Nanobody design against a Flavihumibacter protein

The target is the secretion system C-terminal sorting domain-containing protein of Flavihumibacter sp. CACIAM 22H1.

Target sequence: MLHHFESDFGTSLFYAFEVSTDSLLHQPVQEQPSVGLYPTMSAGPTTLDYFSNTAEKVTVRLVSDPGNQLVEEHIYENLKEGIFQYDLSYLPAQRYYVQVWVKGKMVFNKRLRIVFRQ

Starting nanobody, numbered sequentially: QVKLEESGGGSVQAGGSLRLSCAASGHISDYTVMGWFRQVPGKEREGVARINTVSGNTWYADSVRDRFTISQDNAKNTVYLQMNSLKLEDTAIYYCTLKEFPPNEPGPRYEVWGQGTQVTVSS

This is the structural model for those sequences.
């Protein structure tokens, strides 16, 4: 099912931070999730790794380049950590963006190139 | 079963450095994340650093970012935590962790914790 694409691609901020009431000089900084995508050039298989200290609703979107069309969307409820394999060999050989959204903010945006299988 | 052996803790003056090591033995899967948590007495455990042992992707708590570096030697199934510019608030018991994730499922299927090693930073 395609979800309506929000056009808010402004500065991605790590929104899922723990707020401290300590002084600004000693306040814990906002924690950001760690997201990795590998490989970023593939005949289809690619892996997303996600790590955070807090469980959040995490949305992974695959967007075409050119065209900016939503191609795939994966929603993980209550995700704290995970490693996810995708097989995108069915897609046309071109560029895409893999985006990760948490609390309505884009926290990751990485170019992915799908190439022809030999 | 996977077992973790930690080493490298100890006492150091503020501004100094320590290097922690954590060696894993036993069967290690392709979807393994290793890392470090720490605990100050009277507080909850907090994550310090993590590394995906396949991709090399790292994560650091903001309180240690730019001072601590996690690295690995896959030939030895060992991760290291290089701790530089140590502060009094870094005093804690440091625990090595290993987590194995099933593909395409949130959360780990299996996790192991080391015994903990004391790090003490003094003025």
């Amino acid at each position: 099912m395609l979800h309506h694409f929000e056009s808010d691609f402004g500065t991605s901020l790590f929104y899922a931070f723990e707020v401290s009431t300590d002084s600004l000089l000693h306040q814990p900084v906002q924690e950001q999730p760690s997201v990795g995508l590998y490989p970023t050039m593939s005949a289809g298989p690619t892996t997303l790794d996600y790590f955070s200290n807090t469980a959040e609703k995490v949305t992974v979107r695959l967007v075409s380049d050119p065209g900016n069309q939503l191609v795939e969307e994966h929603i993980y409820e209550n995700l704290k950590e995970g490693i996810f394999q995708y097989d995108l060999s069915y897609l046309p050989a071109q560029r895409y963006y893999v985006q990760v959204w948490v609390k309505g903010k884009m926290v990751f945006n990485k170019r992915l190139r799908i190439v022809f299988r030999q | 079963q996977v077992k973790l052996e930690e080493s490298g803790g100890g006492s150091v003056q503020a501004g100094g450095s320590l290097r922690l090591s954590c060696a894993a033995s036993g069967h290690i899967s392709d979807y393994t994340v290793m890392g470090w948590f720490r605990q100050v007495p009277g507080k909850e455990r907090e994550g310090v650093a993590r590394i995906n042992t396949v991709s090399g992707n790292t994560w650091y708590a903001d309180s240690v970012r730019d001072r601590f570096t996690i690295s690995q030697d896959n030939a030895k199934n060992t991760v290291y935590l290089q701790m530089n510019s140590l502060k009094l608030e870094d005093t804690a018991i440091y625990y090595c962790t290993l987590k194995e994730f099933p593909p395409n499922e949130p959360g780990p299927r299996y996790e192991v914790w080391g015994q903990g090693t004391q790090v003490t930073v003094s003025s």

All structures and binding effects here are computed rather than measured, and may be mistaken.

1. What happens when the binder gets serine in place of Thr32 (CDR1) and tyrosine in place of Trp59 (CDR2)? Prediction: The pair is predicted to improve binding and is kept in the parent sequence, the best design so far. Tryptophan hydrogen-bonds to the target's Gln32 backbone and rests against Ser34 and Asn53. Tyrosine lies across target Ser34, Gly36, Asp49 and Phe51, hydrogen-bonding to Asp49. It probably contributes more than Ser32, which makes no lasting contact, but neither is tested alone.

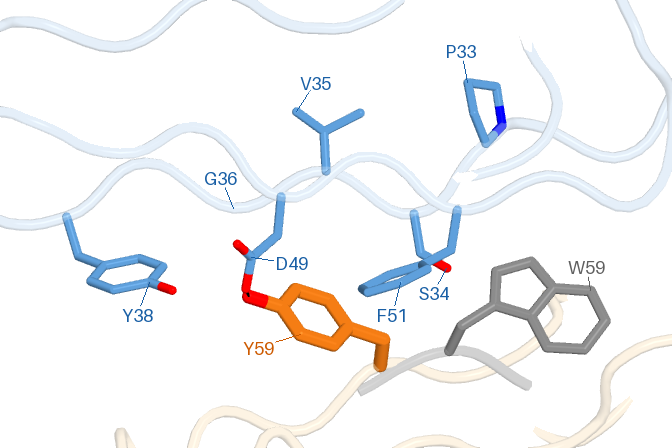
Tyrosine (orange) in place of Trp59 (gray), with target Ser34, Asp49 and Phe51 (blue). These views use one predicted model apiece and draw its polar contacts as dashes; the discussion ignores those that don't recur across predictions.

2. What about tryptophan in place of Tyr59, with glycine in place of Asn104 (CDR3)? Prediction: This is predicted to impair binding greatly. Tryptophan returns toward target Gln32, giving up the Asp49 bond. Glycine loses asparagine's hydrogen bonds to the backbones of target Ile83 and Gln85. A new salt bridge from binder Arg50 to target Asp49 apparently cannot compensate.

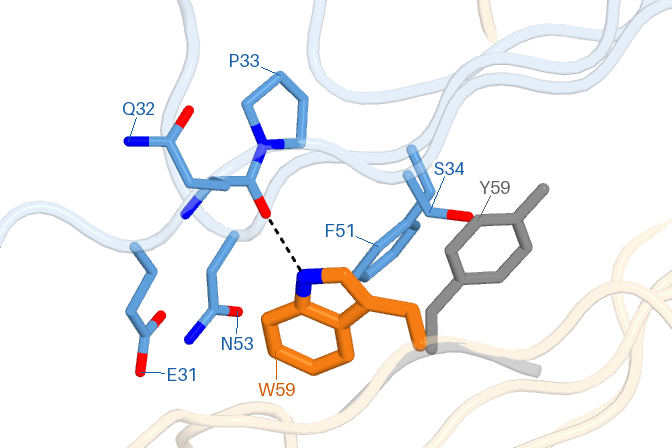
Tryptophan in place of Tyr59, with target Gln32, Ser34 and Asn53.

3. How does glycine in place of Asn104 fare alongside isoleucine in place of Ser32? Prediction: Binding is predicted to diminish. Position 32 still has no stable partner, while the bonds to target Ile83 and Gln85 vanish again. Glycine's flexibility may loosen the loop's pairing with this target strand.

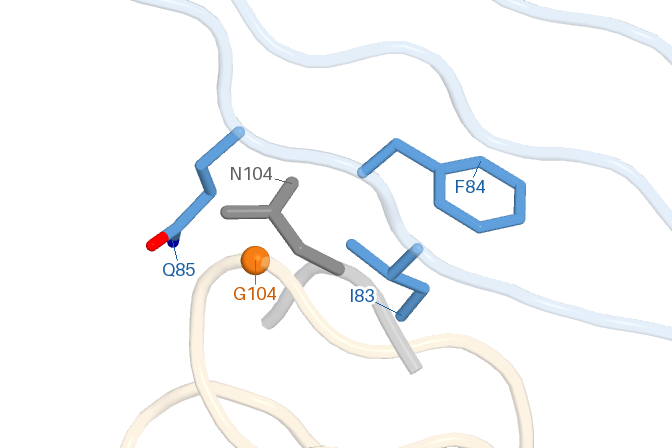
Glycine in place of Asn104, with target Ile83, Phe84 and Gln85.

4. What follows from tyrosine in place of Ser55 and aspartate in place of Tyr59, both in CDR2? Prediction: They are predicted to diminish binding sharply. In the parent sequence, Ser55 touches target Tyr38 and Tyr59 bonds to target Asp49. The variant cannot be placed reliably, so crowding and repulsion between aspartates are only possible explanations.

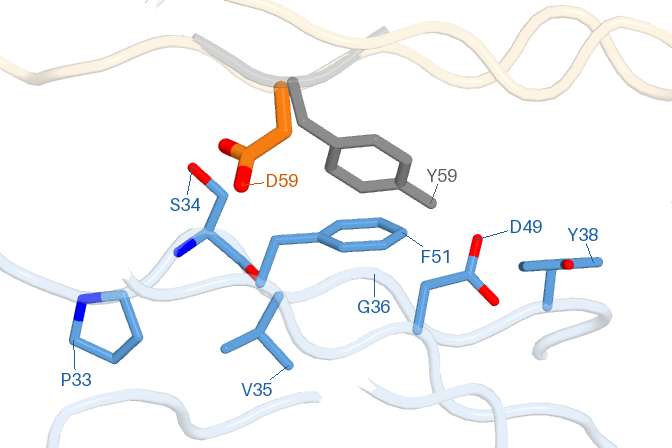
Aspartate in place of Tyr59, overlaid on the earlier pose beside target Asp49 and Phe51.

5. How does CDR3 take glutamine in place of Glu105 and arginine in place of Pro106? Prediction: These replacements are predicted to impair binding. Position 105 only grazes the target either way. Arginine trades proline's contact with target Leu79 for Tyr76 and Phe84, perhaps at the cost of loop rigidity.

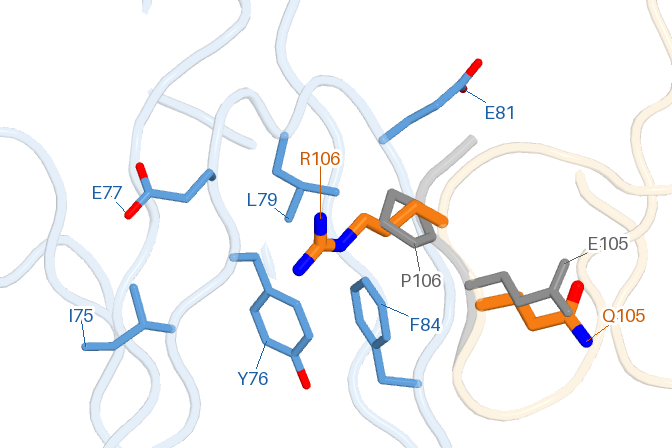
Glutamine and arginine in place of Glu105 and Pro106, with target Tyr76, Leu79 and Phe84.

6. What if CDR2 has phenylalanine in place of Asn52 and valine in place of Asn57? Prediction: Modelled binding diminishes steeply. Asn52's hydrogen bonds to target Tyr38 and Asp49 give way to ring packing against Asp49, Phe51 and Ile83. Valine meets target Tyr38, but the binder shifts and its Arg50 loses a salt bridge to target Glu81. Hydrophobic bulk seems a poor substitute for those polar bonds.

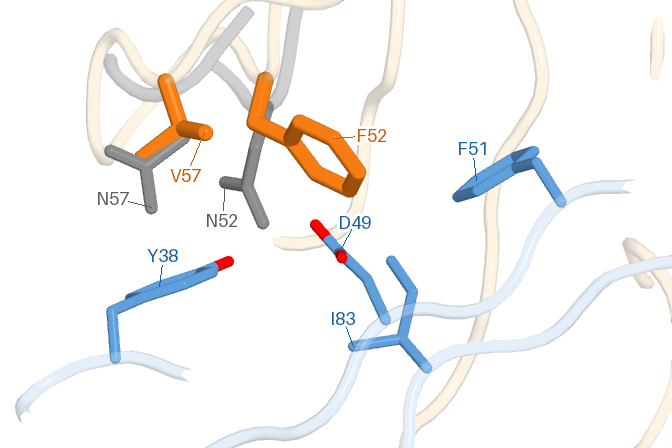
Phenylalanine and valine in place of Asn52 and Asn57, with target Tyr38, Asp49 and Phe51.

7. What does tyrosine in place of Asn52 do alone? Prediction: It is predicted to impair binding severely. No dependable pose emerges. A large ring, even with a hydroxyl, probably cannot reproduce asparagine's compact link between target Tyr38 and Asp49.

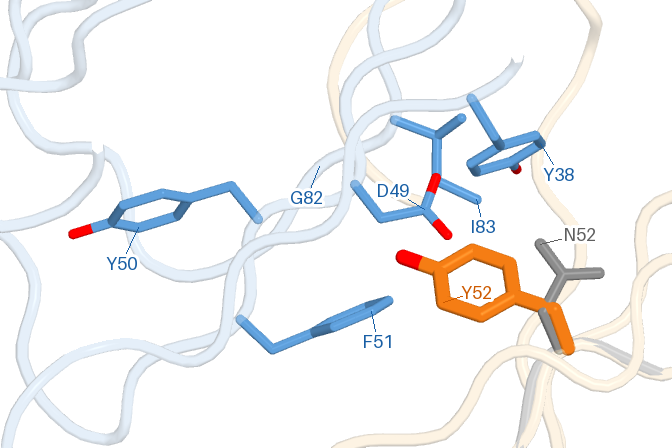
Tyrosine in place of Asn52, overlaid on the earlier pose beside target Tyr38 and Asp49.

8. And histidine in place of Asn57? Prediction: This replacement is predicted to boost binding and joins the parent sequence. Asparagine only brushes target Tyr38, whereas histidine settles against it. Ring-to-ring contact plausibly outweighs the packing lost by binder Asp62 on target Glu31 and binder Asn104 on target Gln85.

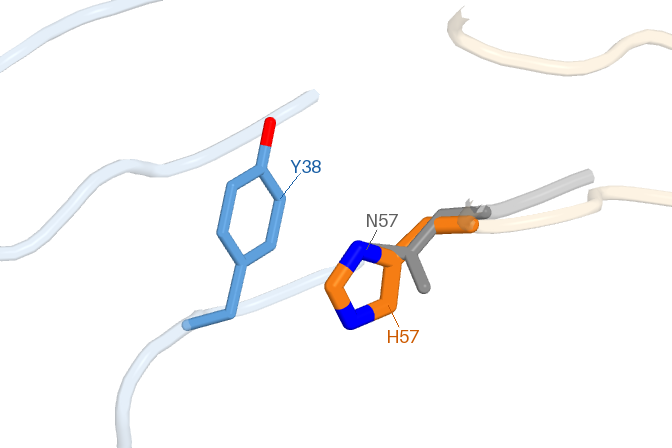
Histidine in place of Asn57, with target Tyr38.

9. What comes of serine in place of Tyr59 and aspartate in place of Phe101 (CDR3)? Prediction: Together they are predicted to diminish binding greatly. The variant's placement is uncertain. Both original rings touch target Phe51, and Phe101 also covers target Glu81, Gly82 and Ile83. Small polar residues probably forfeit that packing, and aspartate may repel Glu81.

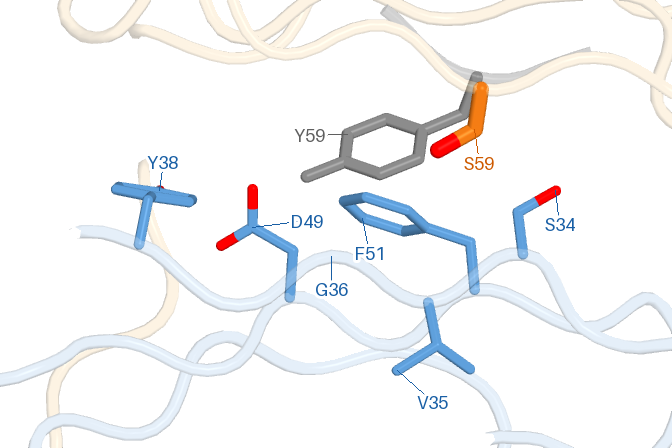
Serine in place of Tyr59, overlaid on the earlier pose beside target Asp49 and Phe51.

10. How about asparagine in place of His57 and arginine in place of Glu105? Prediction: Binding is expected to be strongly impaired. Asparagine hydrogen-bonds to target Ser34 and Asp49 but abandons the packing on Tyr38, and binder Tyr59 leaves target Val35. Arginine hardly reaches target Phe84. Losing histidine probably matters, given round 8, though arginine may contribute.

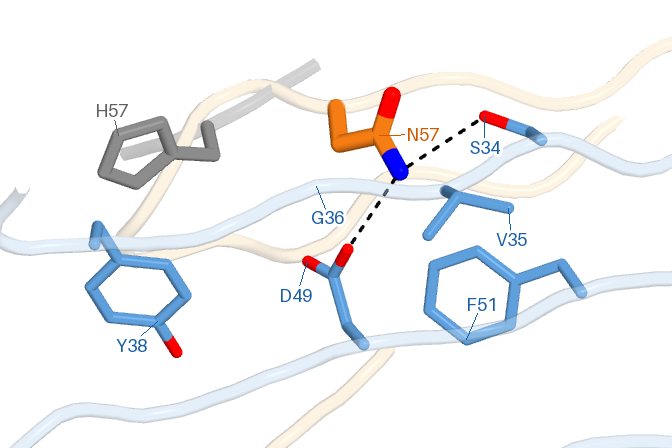
Asparagine in place of His57, with target Ser34, Tyr38 and Asp49.

11. What is the effect of arginine in place of both Tyr59 and Pro108 (CDR3)? Prediction: The combination is predicted to impair binding heavily. No trustworthy pose results. Pro108 only skims target Glu81, but may shape its loop. At position 59, a charge complementary to target Asp49 may not make up for tyrosine's broad packing.

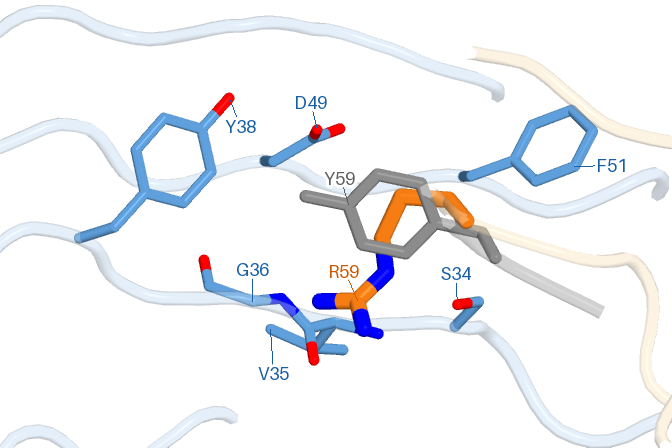
Arginine in place of Tyr59, with target Ser34, Asp49 and Phe51.

12. What does tryptophan in place of Pro106 bring? Prediction: It is predicted to diminish binding drastically. Proline lightly touches target Leu79, Glu81 and Phe84, while tryptophan finds no lasting partner. The binder moves and its Asn104 loses the backbone bond to target Ile83, suggesting that proline supports CDR3's shape.

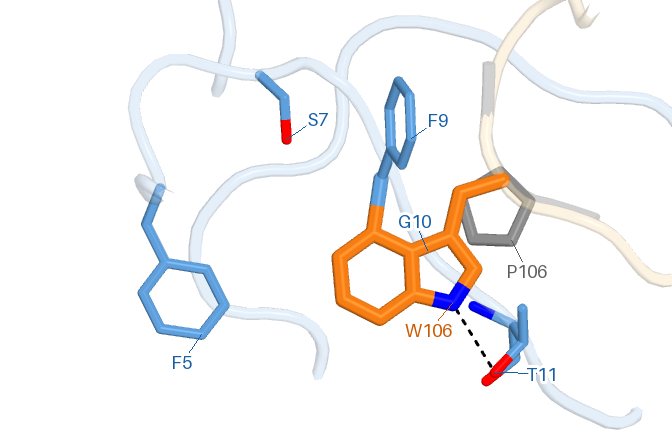
Tryptophan in place of Pro106, with target Phe5, Ser7 and Phe9.

13. What results from tryptophan in place of Tyr31 (CDR1) and glycine in place of Pro106? Prediction: Computed binding is greatly impaired. Tyr31 has no stable contact here, and tryptophan merely grazes target Ile83 and Gln85. Glycine keeps proline's faint contacts, yet the pose changes and binder Tyr59 leaves target Val35 and Gly36. A floppier CDR3 could be responsible.

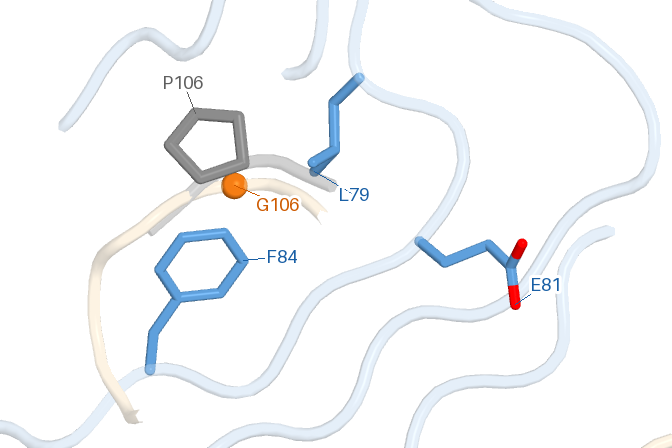
Glycine in place of Pro106, with target Leu79, Glu81 and Phe84.

14. How does CDR2 respond to tyrosine in place of Arg50 and glutamate in place of Tyr59? Prediction: Binding is predicted to diminish severely. Arg50 ordinarily lies against target Phe51 and forms a salt bridge with Glu81. The variant has no reliable pose, but removing a positive charge and adding a negative one near target Asp49 probably suits this acidic patch poorly.

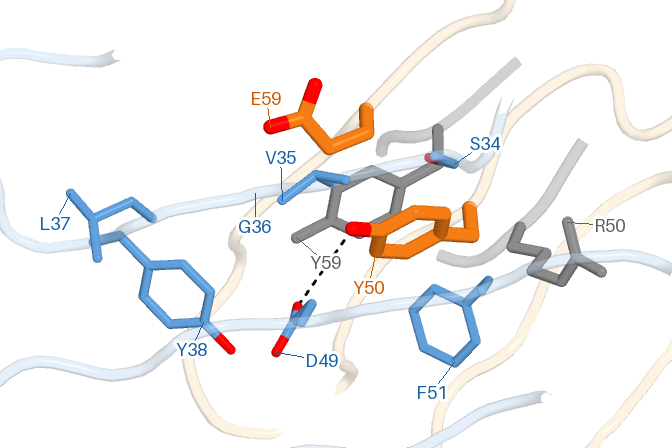
Tyrosine and glutamate in place of Arg50 and Tyr59, with target Asp49 and Phe51.

15. What about arginine in place of Val54 (CDR2) and tyrosine in place of Pro102 (CDR3)? Prediction: The pair is predicted to boost binding and enters the parent sequence. Before and after, position 54 lacks a steady partner and position 102 only brushes target Ile83, so their contacts do not explain the gain. It may be indirect: binder Tyr31 and Asn104 regain packing against target Gln85, with Tyr31 also hydrogen-bonding to it.

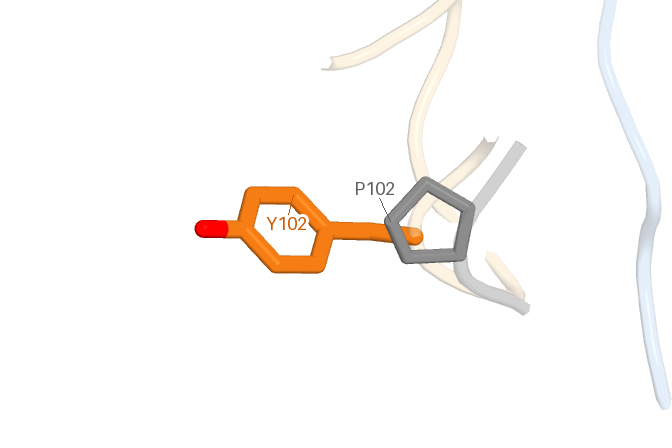
Tyrosine in place of Pro102, with no target residue near enough to show.

16. How does arginine in place of Lys99 (CDR3) fare? Prediction: It is predicted to impair binding. Both form a salt bridge with target Glu81, but only lysine also packs against it, so shape seems to matter alongside charge.

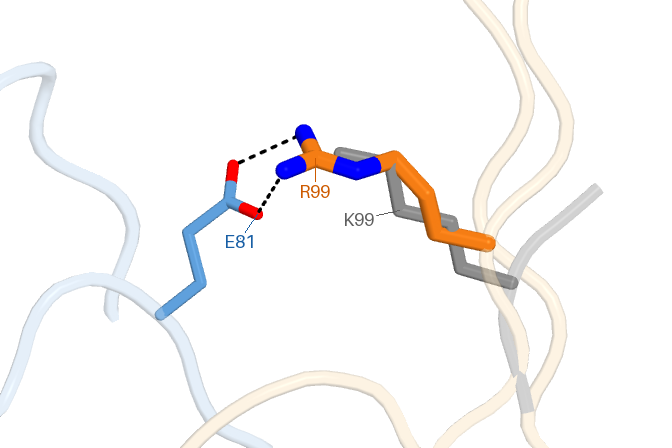
Arginine in place of Lys99, with target Glu81.

17. What happens with phenylalanine in place of Tyr59 and threonine in place of Tyr110 (CDR3)? Prediction: They are predicted to diminish binding sharply. Lacking the hydroxyl, phenylalanine loses the bond to target Asp49 and slides toward Ser52 and Asn53. The binder shifts, separating its His57 from target Tyr38 and its Phe101 from target Phe51. Position 110 has no stable contact either way, making the hydroxyl the likelier, though unproven, cause.

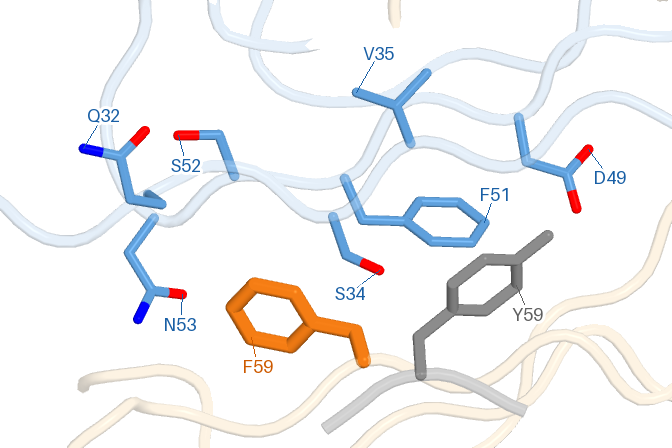
Phenylalanine in place of Tyr59, with target Asp49, Phe51, Ser52 and Asn53.

The best design comes from round 15 and carries Ser32, Arg54, His57, Tyr59 and Tyr102, which together are predicted to improve binding greatly over the start.

Final sequence: QVKLEESGGGSVQAGGSLRLSCAASGHISDYSVMGWFRQVPGKEREGVARINTRSGHTYYADSVRDRFTISQDNAKNTVYLQMNSLKLEDTAIYYCTLKEFYPNEPGPRYEVWGQGTQVTVSS

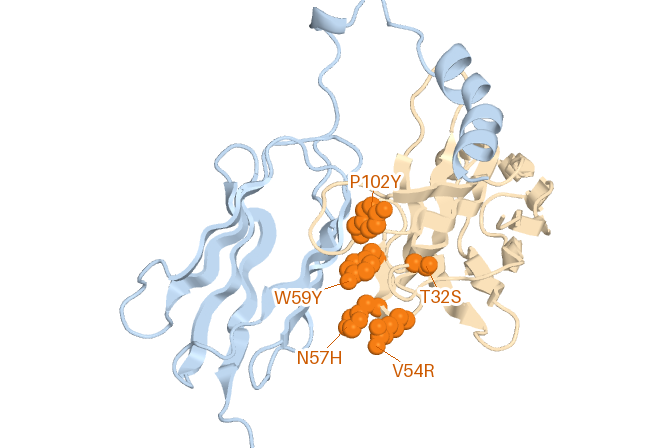
The final complex, with the target pale blue, the binder pale orange and replaced side chains as orange spheres.

The predictions favor a binder that combines aromatic packing with well-placed polar groups along the target's strands. In CDR2, that means tyrosine at 59 to cover target Ser34 through Gly36 and bond to Asp49, compact asparagine at 52 for target Tyr38 and Asp49, and histidine at 57 against target Tyr38. Binder Arg50 and Lys99 supply positive charge for target Glu81, binder Phe101 offers a ring to target Phe51 and Ile83, and binder Tyr31 meets target Gln85. Binder Asn104 and Gly107 pair backbone to backbone with target Ile83 and Glu81, probably helped by the rigid proline at 106.

Although many replacements are tested only in pairs, the predictions argue against changing binder Tyr59, putting large rings at 52, adding acids near the target's Asp49 or Glu81, and disturbing CDR3 through glycine at 104 or the loss of Pro106.